The target is a PEGA domain-containing protein from Myxococcota.

Target sequence: MASAKRTRATAALLMLGLSACVARAPATVSLRVKGNVPDASVTIDDQYIGALAYVAAHGVALPPGAHRITVEKAGYFAWDRLVEARSGAPPIHLEVQLTPVPD

Starting nanobody, numbered sequentially along the chain: QVQLQESGGGLVQPGGSLRLSCAASGFTVIKRTMYWVRQAPEKGLEWVSTIFRFESSTYYKESVKGRFTVSRDNAKNTLYLQMNSLKPEDAAQYYCATYSGPDPLSPGHYRGQGTQVTVSS

Every structure and binding verdict here comes from computation, not measurement.

Problem: What does G101S, in the nanobody's CDR3, do to binding?

Solution: It brings a predicted gain, and this candidate becomes the incumbent, the design that later swaps build on. Gly101 only grazes target Asp80, and serine makes no lasting contact, so the benefit may be indirect. Binder Arg53 gains hydrogen bonds to target Asp45 and Glu72 while losing its packing against Thr43, and binder Phe54 settles against target Ser41.

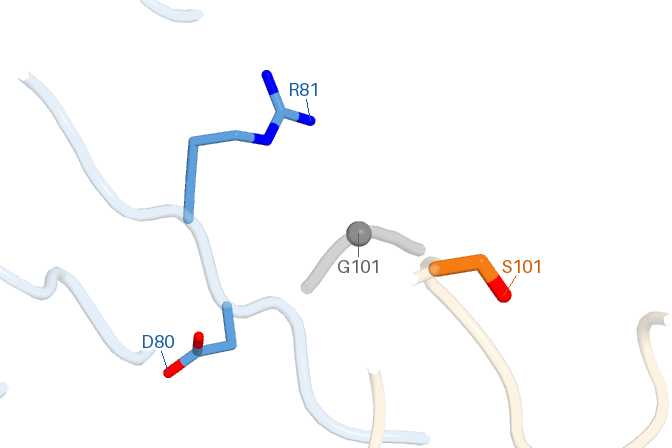
G101S, with the old residue in gray, the new in orange and target Asp80 and Arg81 in blue. Here and below, any dashes link polar atoms that lie close in one sampled model; the description keeps to bonds found in a majority of the models.

Problem: How does F54V, in CDR2, fare?

Solution: Predicted affinity decreases sharply. In the incumbent, Phe54 rests against Ser41 and Tyr48 on the target's strands, and its backbone hydrogen-bonds to Glu72. Valine merely brushes target Thr43 and Glu72, and is probably too short to replace the ring.

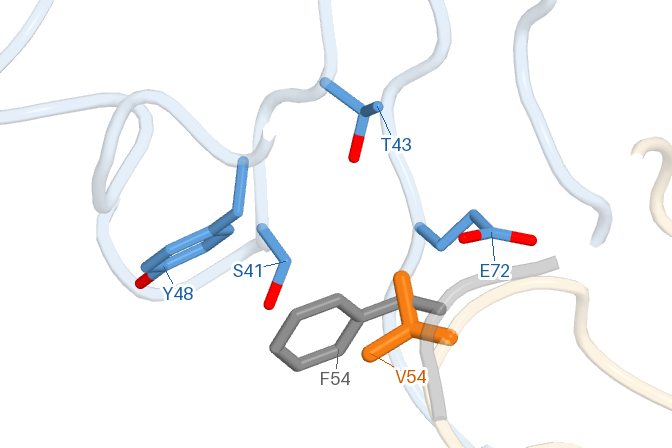
F54V beside target Ser41, Thr43, Tyr48 and Glu72.

Problem: What happens with T33A in CDR1?

Solution: The candidate is a much poorer predicted binder, so threonine stays. Thr33 hydrogen-bonds to target Glu72 and sits against Ala78. Alanine has no hydroxyl and hardly reaches either, which may account for the loss in this setting.

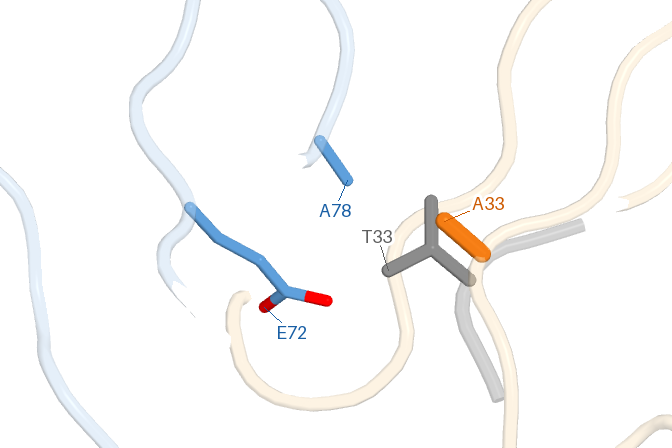
T33A with target Glu72 and Ala78.

Problem: What about trading a CDR2 ring for a branched chain, with F52I?

Solution: The swap is computed to be strongly unfavorable. Phe52 lies along target Glu72, Lys73 and Ala74, a stretch that may need a flat ring against it. The candidate cannot be placed reliably on the target, so its contacts are unknown.

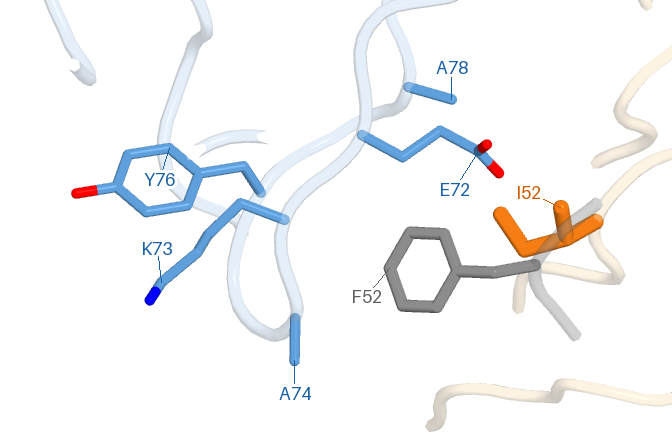
F52I near target Glu72, Lys73, Ala74, Tyr76 and Ala78.

Problem: How does F52Y/L105G, spanning CDR2 and CDR3, compare with the incumbent?

Solution: The modelled interaction gets stronger, and both swaps are kept. Tyr52 preserves the old ring's packing and adds hydrogen bonds to the target backbone at Lys73, Gly75 and Tyr76. Neither leucine nor glycine at binder position 105 holds a contact. The new hydroxyl is thus a plausible cause, though the pair does not isolate it.

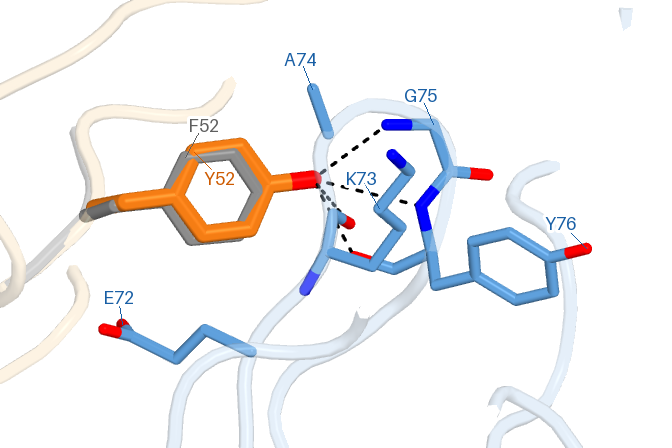
F52Y alongside target Glu72 through Tyr76.

Problem: What comes of the CDR3 pair Y99D/D103M?

Solution: A large predicted loss follows. Binder Tyr99 hydrogen-bonds to target Arg68 and leans on Asp80, whereas aspartate only skims the surface and brings a negative charge near that acid. Binder position 103 has no stable contact before or after. Suspicion falls on Y99D, but either swap could contribute.

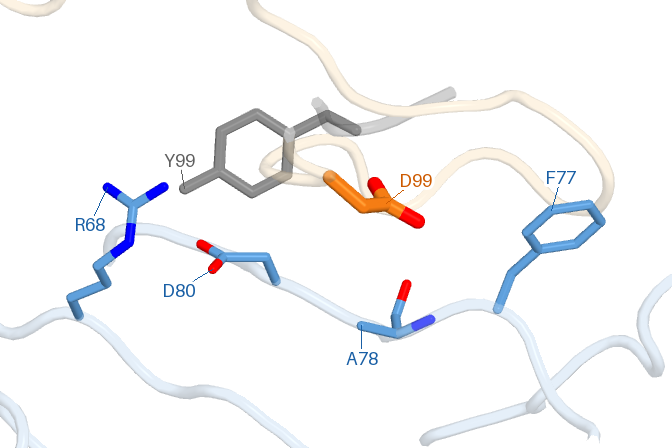
Y99D with target Arg68, Phe77, Ala78 and Asp80.

Problem: Where does F54Y/G105R, in CDR2 and CDR3, take the design?

Solution: The modelled interaction gets much weaker. Tyr54 gives up the packing on target Ser41 and Tyr48 for a glancing touch of Asp46, and binder Arg105 finds no steady partner. The hydroxyl may fit badly where phenylalanine sits, although the two swaps' effects cannot be separated.

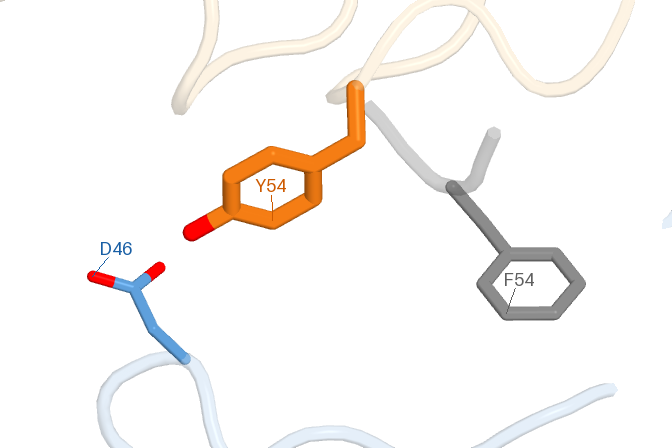
F54Y near target Asp46, with the old binder laid onto the new pose.

Problem: What does T33A do in the present incumbent?

Solution: Predicted affinity increases, and Ala33 is carried forward. As before, alanine gives up the hydrogen bond to target Glu72 and the packing on Ala78, so the contacts do not explain the reversal. The two attempts differ only by F52Y/L105G, showing how much a swap's predicted effect can depend on the rest of the binder.

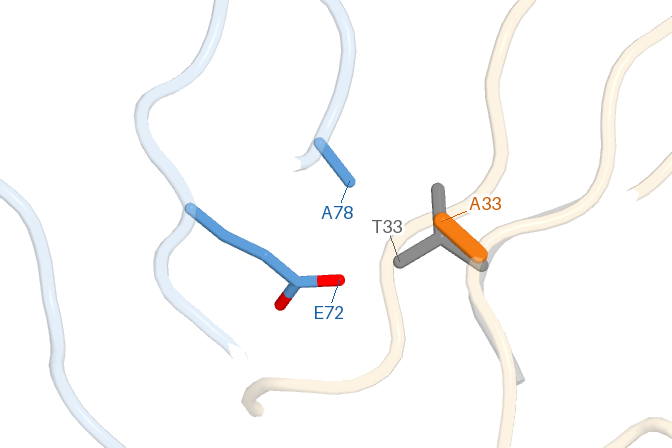
T33A next to target Glu72 and Ala78.

Problem: And an acid at that CDR1 position, A33D?

Solution: This is computed to be highly unfavorable, and no trustworthy pose emerges. Ala33 sits at the edge of contact with target Glu72 and Ala78. Aspartate would probably crowd that spot and repel the glutamate.

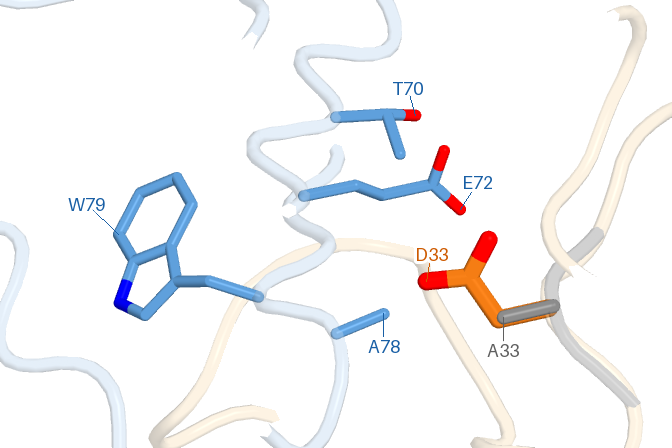
A33D laid onto the earlier design's pose, with target Thr70, Glu72, Ala78 and Trp79.

Problem: How does CDR2 respond to Y52R?

Solution: Predicted affinity falls steeply, leaving no dependable model of the complex. Arginine might in principle pair with target Glu72, but its flexible chain seems a poor substitute for a ring that lies along the target's loop and hydrogen-bonds to its backbone.

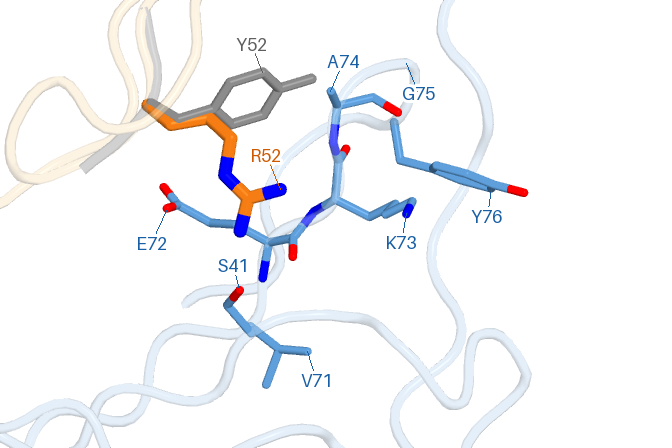
Y52R laid onto the earlier design's pose, with target Ser41 and Val71 through Tyr76.

Problem: What does a small polar residue do in CDR2, with F54S?

Solution: It makes a far poorer predicted binder. Serine keeps the backbone hydrogen bond to target Glu72 but loses the packing against Ser41 and Tyr48. That suggests the ring itself supplies much of this position's value.

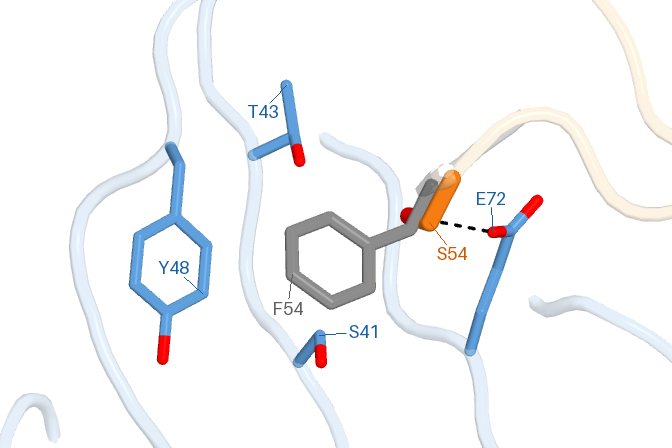
F54S among target Ser41, Thr43, Tyr48 and Glu72.

Problem: What if CDR1 and CDR2 each take a glutamine, in R32Q/Y52Q?

Solution: The predicted loss is large, and the candidate's placement is uncertain. Removing binder Arg32 should ease repulsion from nearby target Arg68, but Gln52 lacks the ring that covers target Glu72 to Ala74. The result fits the other nonaromatic swaps at position 52, without ruling out a cost from R32Q.

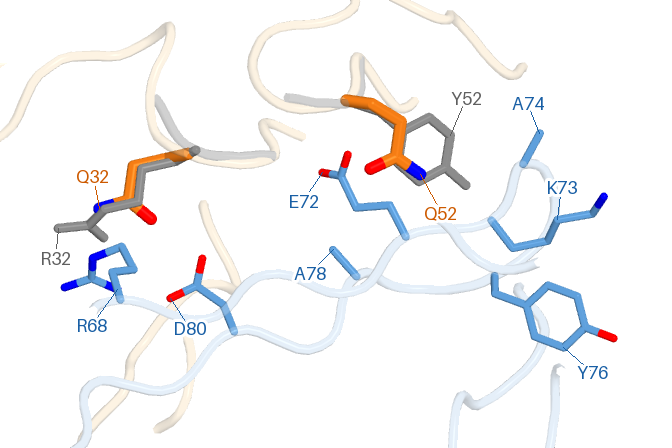
R32Q/Y52Q laid onto the earlier design's pose, with target residues including Arg68, Glu72, Lys73 and Ala74.

Problem: How does Y59T, farther along CDR2, turn out?

Solution: The modelled interaction gets weaker, so tyrosine stays. Tyr59 spans target Ala74, Gly75 and Val101, while threonine reaches only Ala74. A large side chain appears useful for bridging these two loop segments.

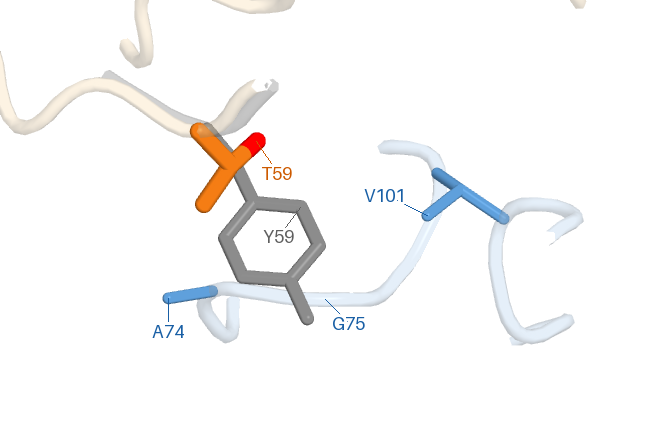
Y59T with target Ala74, Gly75 and Val101.

Problem: What is the effect of R32K/F54Y, two conservative swaps in CDR1 and CDR2?

Solution: Predicted affinity decreases greatly. Lys32 gains a salt bridge to target Asp80 but remains near the positive Arg68. Tyr54 leaves target Ser41 and Tyr48 to pack on and hydrogen-bond with Asp46, which loses its salt bridge to binder Lys31. Both candidates carrying Tyr54 fare badly, implicating it, though neither tests it alone.

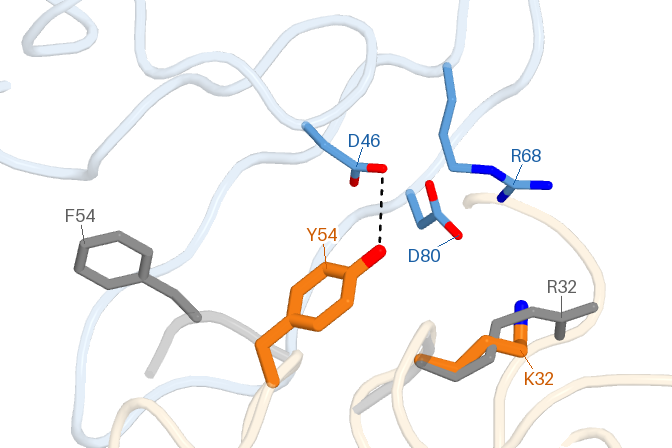
R32K/F54Y with target Asp46, Arg68 and Asp80, the old binder laid onto the new pose.

Problem: And R32Y/F54N at the same two positions?

Solution: This is a poorer predicted binder, and the incumbent stands. Tyr32 packs against target Arg68 in place of a like-charge encounter, while Asn54 retains only the backbone hydrogen bond to target Glu72. The loss is milder than with other Phe54 replacements, so Tyr32 may compensate, or asparagine may simply be better tolerated.

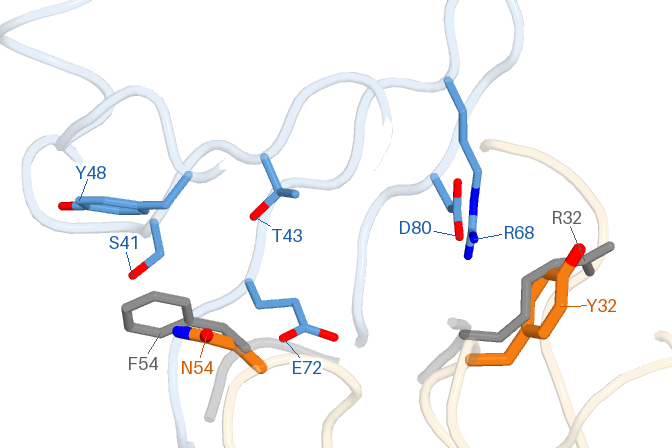
R32Y/F54N with target residues including Ser41, Tyr48, Arg68 and Glu72.

Problem: What does R53H do in CDR2?

Solution: Predicted affinity is about unchanged, and the incumbent keeps its arginine. Arg53 forms a salt bridge with target Asp46 and hydrogen-bonds to Thr70 and the backbone of Asp45. Histidine loses these, but rests on target Thr43 and keeps the backbone hydrogen bond to Glu72, while binder Lys31 adds packing on target Asp46. Either the new contacts compensate, or the arginine's polar network matters less than it appears to.

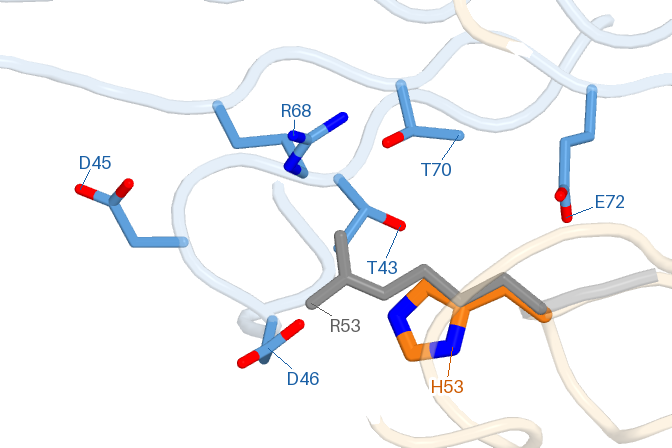
R53H with target Thr43, Asp45, Asp46, Arg68, Thr70 and Glu72.

The best design overall carries T33A/F52Y/G101S/L105G. It is a far better predicted binder than the starting nanobody, and its interface is modelled with confidence.

Final sequence: QVQLQESGGGLVQPGGSLRLSCAASGFTVIKRAMYWVRQAPEKGLEWVSTIYRFESSTYYKESVKGRFTVSRDNAKNTLYLQMNSLKPEDAAQYYCATYSSPDPGSPGHYRGQGTQVTVSS

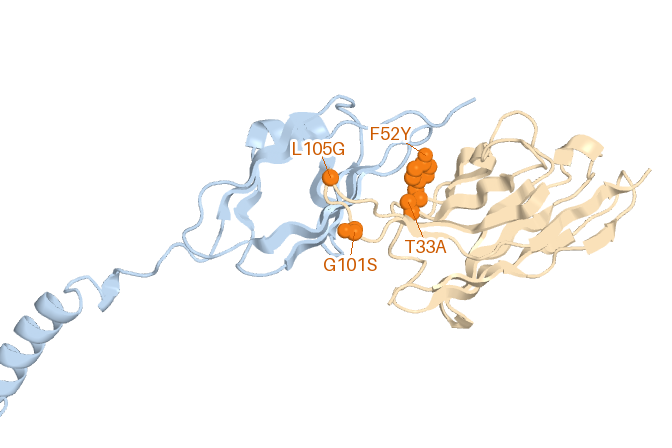
The final complex, with the target in pale blue, the binder in pale orange and side chains that differ from the start as orange spheres.

Against this target, the predictions favor a binder built around CDR2 aromatics. Position 52 does best with tyrosine, whose ring covers target Glu72 to Ala74 while its hydroxyl can reach the loop backbone. Position 54 prefers phenylalanine against target Ser41 and Tyr48, and position 59 prefers a tyrosine long enough to reach target Val101. Binder position 53 accepts either arginine or histidine.

Around that core, binder Tyr35 and Trp47 pack against target Phe77, and binder Lys31 and Lys61 form salt bridges with target Asp46 and Asp103, respectively, though no swap tests these contacts. In CDR3, the predictions support keeping Tyr99 and choosing serine over glycine at 101. Binder position 33 favors a small, uncharged residue: threonine before F52Y/L105G, and alanine after.

The predictions argue against a nonaromatic residue at binder position 52, against replacing Phe54, probably even with tyrosine, and against an acid at 33 or perhaps 99, where the target presents acids of its own.